Researcher: Which surface of the target does this nanobody cover? These are the starting sequences.

Target, molybdenum cofactor biosynthesis protein MoaE from Chloroflexota: MVETRREDFCVDEIIKKMKSPKSGALSIYLGTVREFPEGVGLEFEESSRAAQILGEIRERAIDRFEVEDVAIIHRVGFLGISENIVLVAVSAAHRESAFSACKSIIDDIKDLHKSWGREVWKQKST

Starting nanobody: DVQLQASGGGSVQAGGSLRLSCVASQNGVDFYFVGWYRQVPGSQRERVALIYDKTSLYAGSVEGRFTISRDNAKNSIYLQMNNLKPEDSAVYYCRAKADGDYWGQGTQVTVSS

Modelled complex:
């Protein structure tokens, strides 16, 4: 599952959907907005291209790792300090595959963020 | 060991065009990620454009003016830059990822008003 949306997501609901009899491990990454000097948050504009890349990141991870399922949920719009940005969830038979796939997905998403997201700053003084 | 060689920079008047090229030293490397970045002295590198697998994404400041492309047969990555502005002046770096993460040496672009 890959989704972009403006509203926050419920981690618990995603975890419940991803449980399966074949999976013995569920790896989860929750990205949140960290504070930075003079900043008020991050902005991710709605982008069909960015959503396509998230789907391709998911498919590449499924092709490369022994995993059962991958979910990526990414928010769009303005996100303030401490707000959720993205959830990555990976289910697999064993923890090694779940961790390895999750890390690979996160690394690719961070590269995507730097072309897609922008920092929003406090109003400048001149 | 893969090396990326960037070229095509230069000086141009505002409104002009340039095409940057980046050639990989080894044939047959399947890069899943390619990108162009730029840096002004004293600032962090800014991501300008990328291709992940089949999909391109652009920074908002260059969307509609710049086009990233690649030619796998020539092991080359391109950035077509149209309607250049003085704020586009920077050193431009290519990047490619496969098993490793490779960077070109940079090529200077200077846009005068």
């Amino acid at each position: 599952m890959v989704e972009t949306r403006r509203e926050d997501f419920c981690v618990d609901e995603i975890i419940k959907k991803m449980k399966s009899p074949k999976s013995g491990a569920l790896s989860i990454y929750l990205g949140t907005v960290r504070e930075f000097p003079e900043g008020v948050g991050l902005e991710f504009e709605e982008s069909s291209r960015a959503a396509q890349i998230l789907g391709e990141i998911r498919e590449r991870a499924i092709d490369r790792f022994e995993v059962e399922d991958v979910a990526i949920i990414h928010r769009v719009g303005f996100l303030g300090i401490s707000e959720n940005i993205v959830l990555v969830a990976v289910s697999a038979a064993h923890r090694e595959s779940a961790f390895s796939a999750c890390k690979s997905i996160i690394d690719d998403i961070k590269d995507l963020h730097k072309s897609w997201g922008r920092e929003v700053w406090k109003q400048k003084s001149t | 060991d893969v090396q990326l060689q960037a070229s095509g920079g230069g000086s141009v008047q505002a409104g002009g065009s340039l095409r940057l090229s980046c050639v990989a030293s080894q044939n047959g490397v399947d890069f899943y990620f390619v990108g162009w970045y730029r840096q002004v002295p004293g600032s962090q590198r800014e991501r300008v454009a990328l291709i992940y697998d089949k999909t391109s994404l652009y920074a908002g400041s260059v969307e509609g003016r710049f086009t990233i492309s690649r030619d796998n047969a020539k092991n080359s990555i391109y950035l077509q830059m149209n309607n250049l502005k003085p704020e586009d002046s920077a050193v431009y770096y290519c990047r490619a990822k496969a098993d490793g993460d490779y960077w070109g040496q940079g090529t200077q672009v200077t846009v005068s008003s």

Modeller: A mostly helical patch, where the target's Ile53, Ile57 and Leu112 lie among charged residues: Arg49, Glu56, Arg60, Asp108 and Asp111. All structures and binding effects here are computed, not measured. Numbering is sequential along each chain, not by an antibody scheme. Every substitution is in the binder, and each trial is compared with the reference, the best design so far.

Researcher: The binder's Ala98, in CDR3, has no steady target contact. Is A98S good or bad for binding?

Modeller: Neither, by prediction. Serine only grazes the target's Arg60, probably too peripheral a contact to matter, though binder Phe33 and Arg47 lose some packing. Alanine stays.

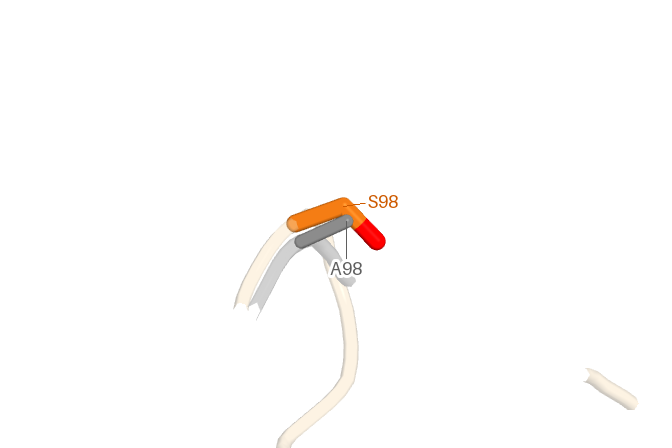
A98S, with no target residue near enough to draw; close-ups show old side chains gray, new ones orange and target residues blue. Each close-up shows one of several predicted models, with close polar atoms joined by dashes; the text goes by what most predictions agree on, which may be fewer bonds.

Researcher: In CDR1, Tyr32 packs on the target's Arg60; in CDR2, Leu57 lies against its Ile53, Ser115 and Trp116. How does predicted affinity change with Y32W and L57A?

Modeller: It falls sharply, and no reliable pose emerges. Alanine may leave a hydrophobic gap, or tryptophan may crowd the loop; the pair cannot be separated.

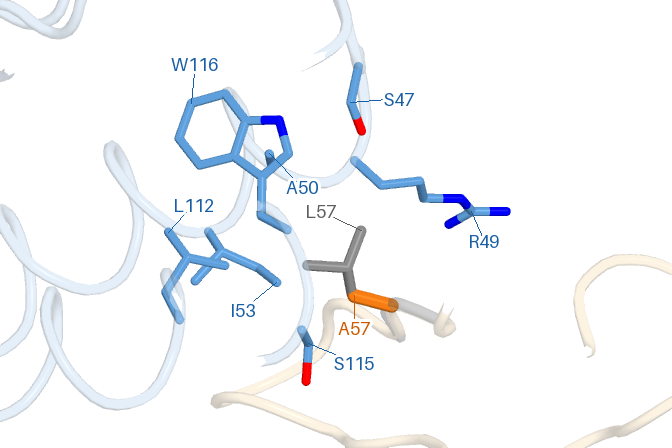
L57A overlaid on the reference pose, near target Ile53, Ser115 and Trp116.

Researcher: CDR2's Ser56 just brushes the target's Arg49. Would S56T raise or lower binding?

Modeller: Lower it, most likely. Thr56 gains a backbone hydrogen bond to Arg49, and binder Arg47 bonds to target Ser115, so the contacts don't explain the decline.

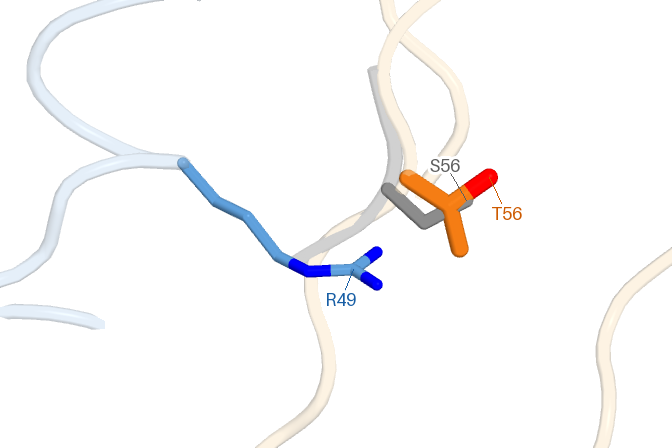
S56T beside target Arg49.

Researcher: Phe33 in CDR1 rests on the target's Asp111, and Lys97 in CDR3 forms a salt bridge with it. What would you expect from F33S with K97Y?

Modeller: Probably much weaker binding, with no dependable pose. Losing an aromatic surface and a complementary charge together may leave that helix poorly held.

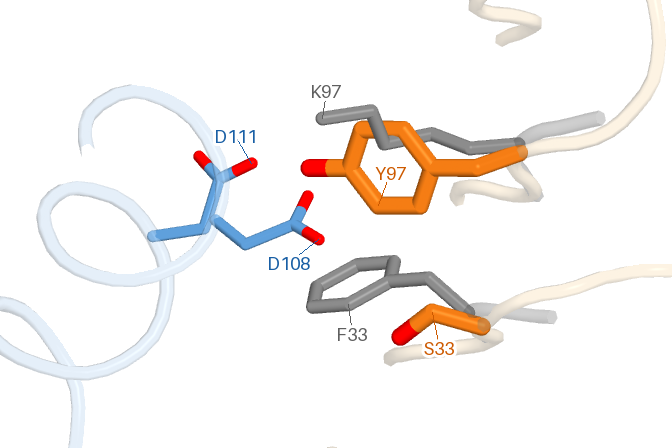
F33S and K97Y overlaid on the reference pose, near target Asp108 and Asp111.

Researcher: Take Tyr32, on the target's Arg60, and Leu57, on its Ile53, Ser115 and Trp116. What happens with Y32G and L57M?

Modeller: Predicted binding increases, and this becomes the reference. Met57 packs on target Arg49 and Ile53, while Gly32 hardly reaches Arg60. Binder Asp30 gains a salt bridge and backbone hydrogen bond to Arg60, and Phe33 reaches target Ile53. Removing the ring may let CDR1 settle closer, though flexible methionine could also contribute.

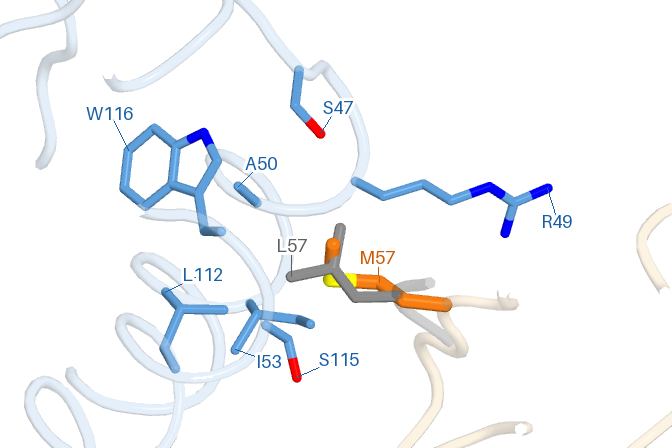
L57M among target Arg49, Ile53, Ser115 and Trp116.

Researcher: In CDR2, Asp53 presses against the target's like-charged Glu56. Thr55 hydrogen-bonds to that glutamate and packs on target Arg49, Gln52 and Ile53. Would one anticipate weaker binding from D53N with T55R?

Modeller: Yes, far weaker, in a different pose. Asn53 hydrogen-bonds to target Glu119, while Arg55 forms a salt bridge there and bonds to the backbone of target His113. Arginine may be too long for threonine's niche.

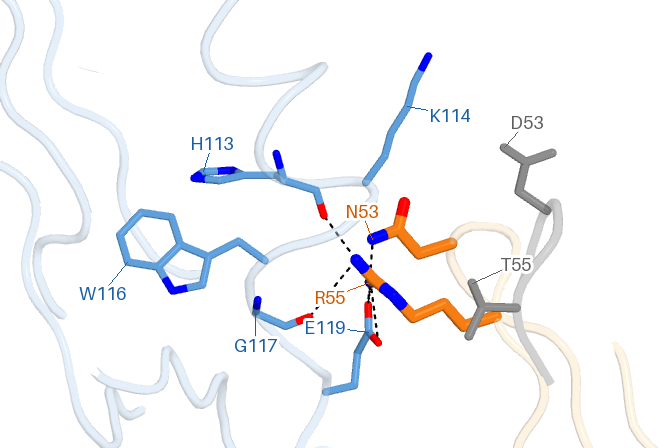
D53N and T55R near target His113 and Glu119, with the old binder overlaid on the new pose.

Researcher: CDR1's Phe31 skims the target's Arg60, and Asp53 still faces its Glu56. Is F31Q with D53Y good or bad?

Modeller: Very bad, by prediction. Gln31 hydrogen-bonds to Arg60 and Tyr53 packs on Glu56 and Arg60, but binder Asp30 loses its hold on Arg60, and binder Arg47 its bond to the target's Lys114 backbone. The newcomers may displace a better partner for Arg60.

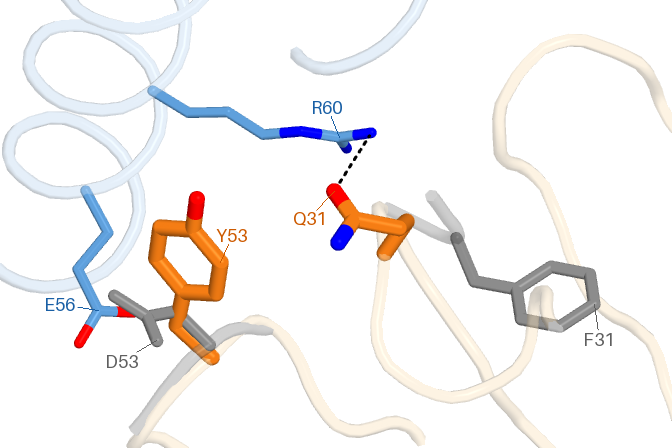
F31Q and D53Y beside target Glu56 and Arg60.

Researcher: With Asp53 against the target's Glu56 and Ser56 grazing its Arg49, describe the effect of D53M plus S56T.

Modeller: Predicted affinity rises, and both enter the reference. Met53 packs on Glu56 without charge repulsion, while Thr56 still only grazes Arg49. Since S56T alone was unfavorable earlier, methionine is the likelier contributor, although it is never tried alone.

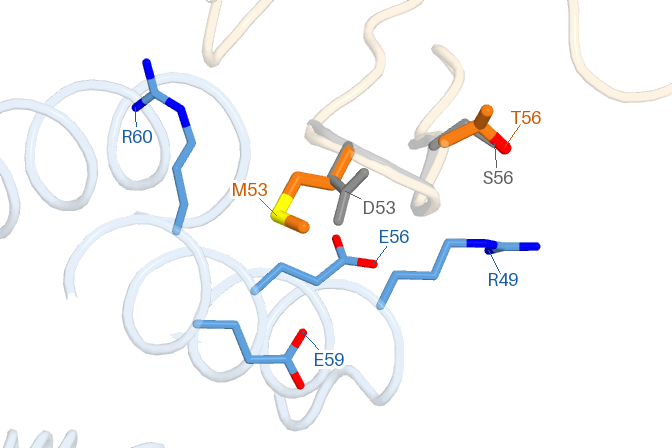
D53M and S56T near target Arg49, Glu56 and Arg60.

Researcher: Gly32 makes only glancing contact with the target's Arg60. Would G32E raise or lower binding?

Modeller: Lower it greatly, most likely; the model finds no convincing pose. Glutamate might seem to suit Arg60, but the target's Asp108 is also near, and repulsion or crowding may prevail.

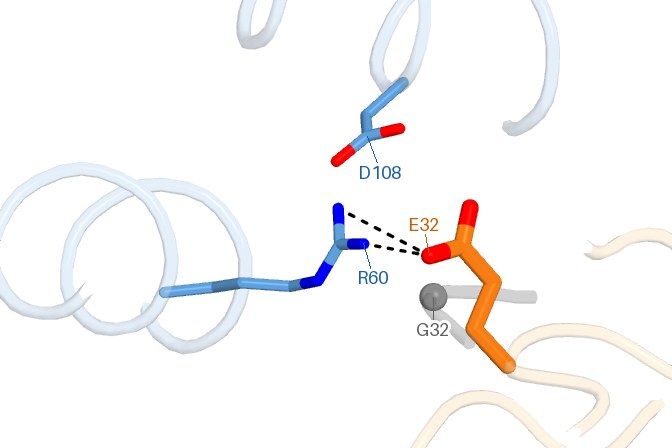
G32E near target Arg60 and Asp108.

Researcher: CDR2's Leu50 lightly touches the target's Ile53 and Ser115. Thr55 packs on target Arg49 and Ile53 and bonds to Glu56. What should L50F with T55R do?

Modeller: Probably weaken binding severely, leaving no trustworthy pose. Arg55 again accompanies a large loss, perhaps through its bulk or its charge near Arg49, but phenylalanine could share the blame.

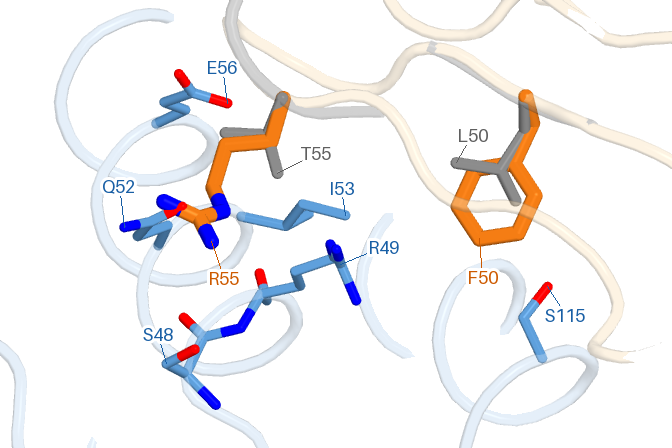
L50F and T55R overlaid on the reference pose, near target Arg49, Ile53, Glu56 and Ser115.

Researcher: Gly32 skims the target's Arg60, and Met53 lies on its Glu56. What happens with G32Y and M53K?

Modeller: Predicted binding decreases. Tyr32 packs on Arg60, and Lys53 packs on Glu56 without forming a salt bridge. Binder Lys97 gains one to target Asp108, but binder Asp30 loses its bridges to target Arg60 and Arg64, possibly because the ring intrudes.

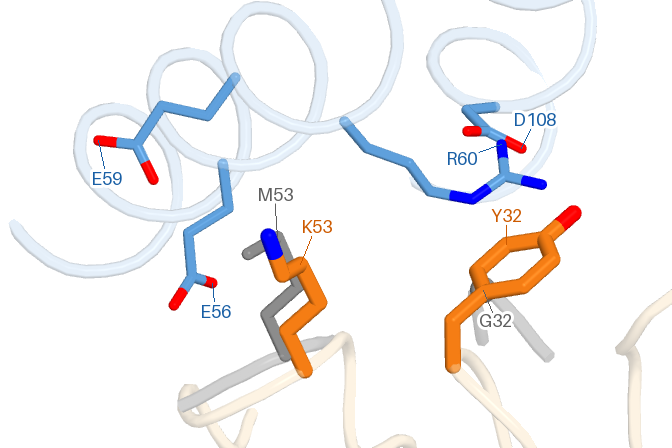
G32Y and M53K near target Glu56, Arg60 and Asp108.

Researcher: Gly28, in CDR1, has no lasting target contact. Would one anticipate weaker binding from G28N?

Modeller: No, comparable binding is anticipated. Asparagine makes no steady contact either, presumably lying outside the interface. The reference keeps glycine.

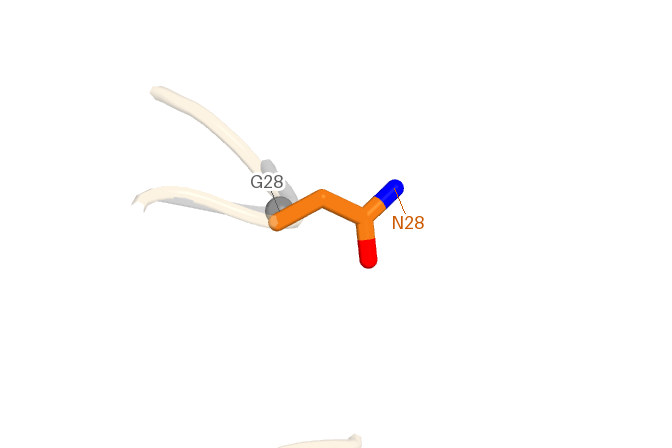
G28N, with no target residue near enough to draw.

Researcher: Thr55 sits on the target's Arg49 and Ile53 and hydrogen-bonds to its Glu56. Is T55I alone good or bad?

Modeller: Bad, by a wide predicted margin. Isoleucine packs on target Gln52 and Ile53 but has no hydroxyl for Glu56, and binder Lys54 loses its backbone bond to that glutamate too. These hydrogen bonds probably anchor CDR2, and nonpolar packing does not replace them.

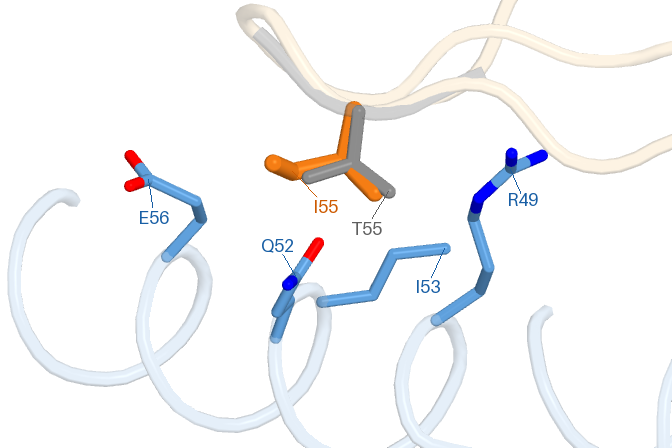
T55I among target Arg49, Gln52, Ile53 and Glu56.

Researcher: Asp30, in CDR1, has salt bridges to the target's Arg60 and Arg64, plus a backbone bond to Arg60. Describe the effect of D30L.

Modeller: Predicted affinity falls. Leucine makes no steady contact. Binder Phe31 now packs on Arg60 and binder Arg47 pairs with target Asp111, but these apparently cannot make up for an acid facing two arginines.

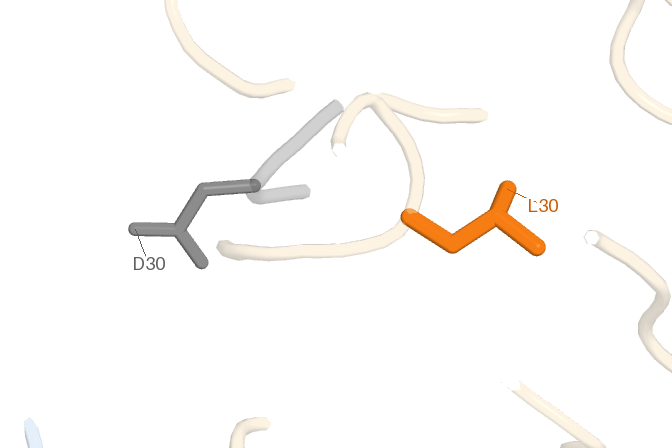
D30L, with the old binder overlaid on the new pose and no target residue near enough to draw.

Researcher: CDR3's Arg95 forms a salt bridge with the target's Asp111 but lies near its like-charged Lys114. Would R95H raise or lower binding?

Modeller: Raise it, most likely, so it joins the reference. His95 scarcely contacts Asp111, but the binder's framework Arg47 takes over the salt bridge and bonds to that residue's backbone, while binder Lys97 packs on target Asp107. Smaller, largely neutral histidine plausibly eases repulsion while Asp111 keeps a partner.

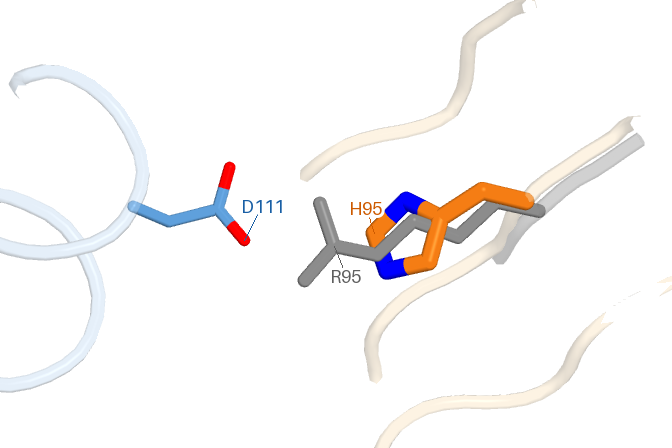
R95H beside target Asp111.

Researcher: CDR2's Tyr52 packs on the target's Ile53, Glu56, Ile57, Arg60 and Asp108, hydrogen-bonding to the last two. Thr55 rests on target Arg49 and Ile53 and bonds to Glu56. What would you expect from Y52G with T55L?

Modeller: Probably far weaker binding, without a credible pose. Glycine removes a ring spanning both helices, and leucine removes the hydroxyl for Glu56. Either might be enough.

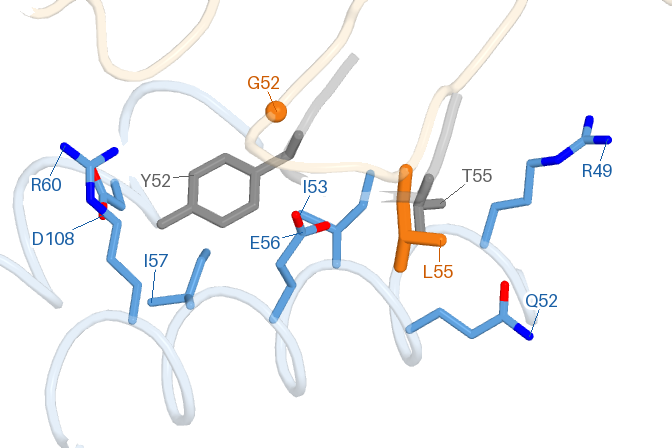
Y52G and T55L among target Ile53, Glu56, Ile57, Arg60 and Asp108.

Researcher: Gly32 brushes the target's Arg60, and Met57 packs on its Arg49, Ile53 and Ser115. What happens with G32Y and M57L?

Modeller: Predicted binding decreases steeply. Tyr32 packs on Arg60 and bonds to target Asp108, but Leu57 keeps only Ile53. Although binder Lys97 gains a bridge to target Asp111, binder Asp30 releases Arg60 and Phe33 leaves Ile53. This reverses the earlier paired gain, again suggesting that tyrosine obstructs Asp30, without isolating it.

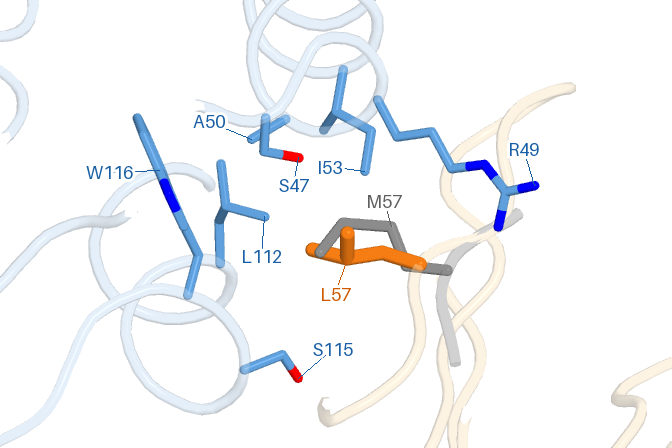
M57L among target Arg49, Ile53 and Ser115.

Researcher: Which design is best overall?

Modeller: The one carrying Y32G, D53M, S56T, L57M and R95H. It is predicted to bind far better than the start, with a confidently modelled interface.

Final nanobody: DVQLQASGGGSVQAGGSLRLSCVASQNGVDFGFVGWYRQVPGSQRERVALIYMKTTMYAGSVEGRFTISRDNAKNSIYLQMNNLKPEDSAVYYCHAKADGDYWGQGTQVTVSS

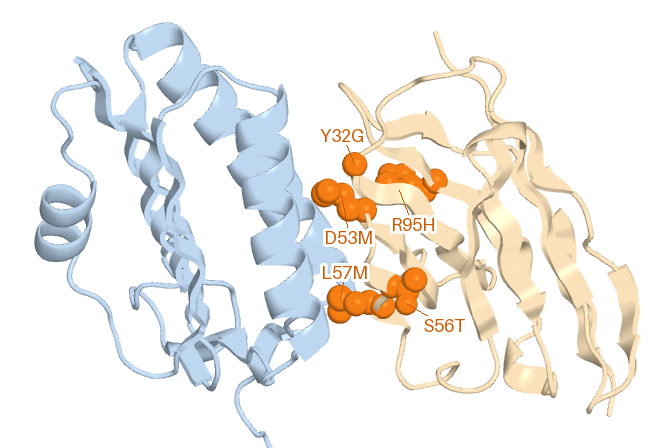
The final complex, with the target pale blue, the binder pale orange and side chains that differ from the start as orange spheres.

Researcher: What does this target want from a binder?

Modeller: The predictions favor a hydrophobic center ringed by matched polar partners. Binder Tyr52 and Phe33 supply aromatic packing around target Ile53 and Asp108, and Met57 covers target Arg49, Ile53 and Ser115, though none is tested alone. Single substitutions support a small hydroxyl side chain at binder position 55 for target Glu56, an acid at 30 for target Arg60 and Arg64, and histidine over arginine at 95. Binder Arg47 and Lys97 supply positive charges for target Asp111 and Asp108. Paired changes favor glycine at binder position 32 and a flexible, uncharged methionine at 53.

The predictions disfavor acidic or bulky residues at binder position 32, replacing Thr55 with larger side chains, and new contacts that cost Asp30 its hold on the target's arginines.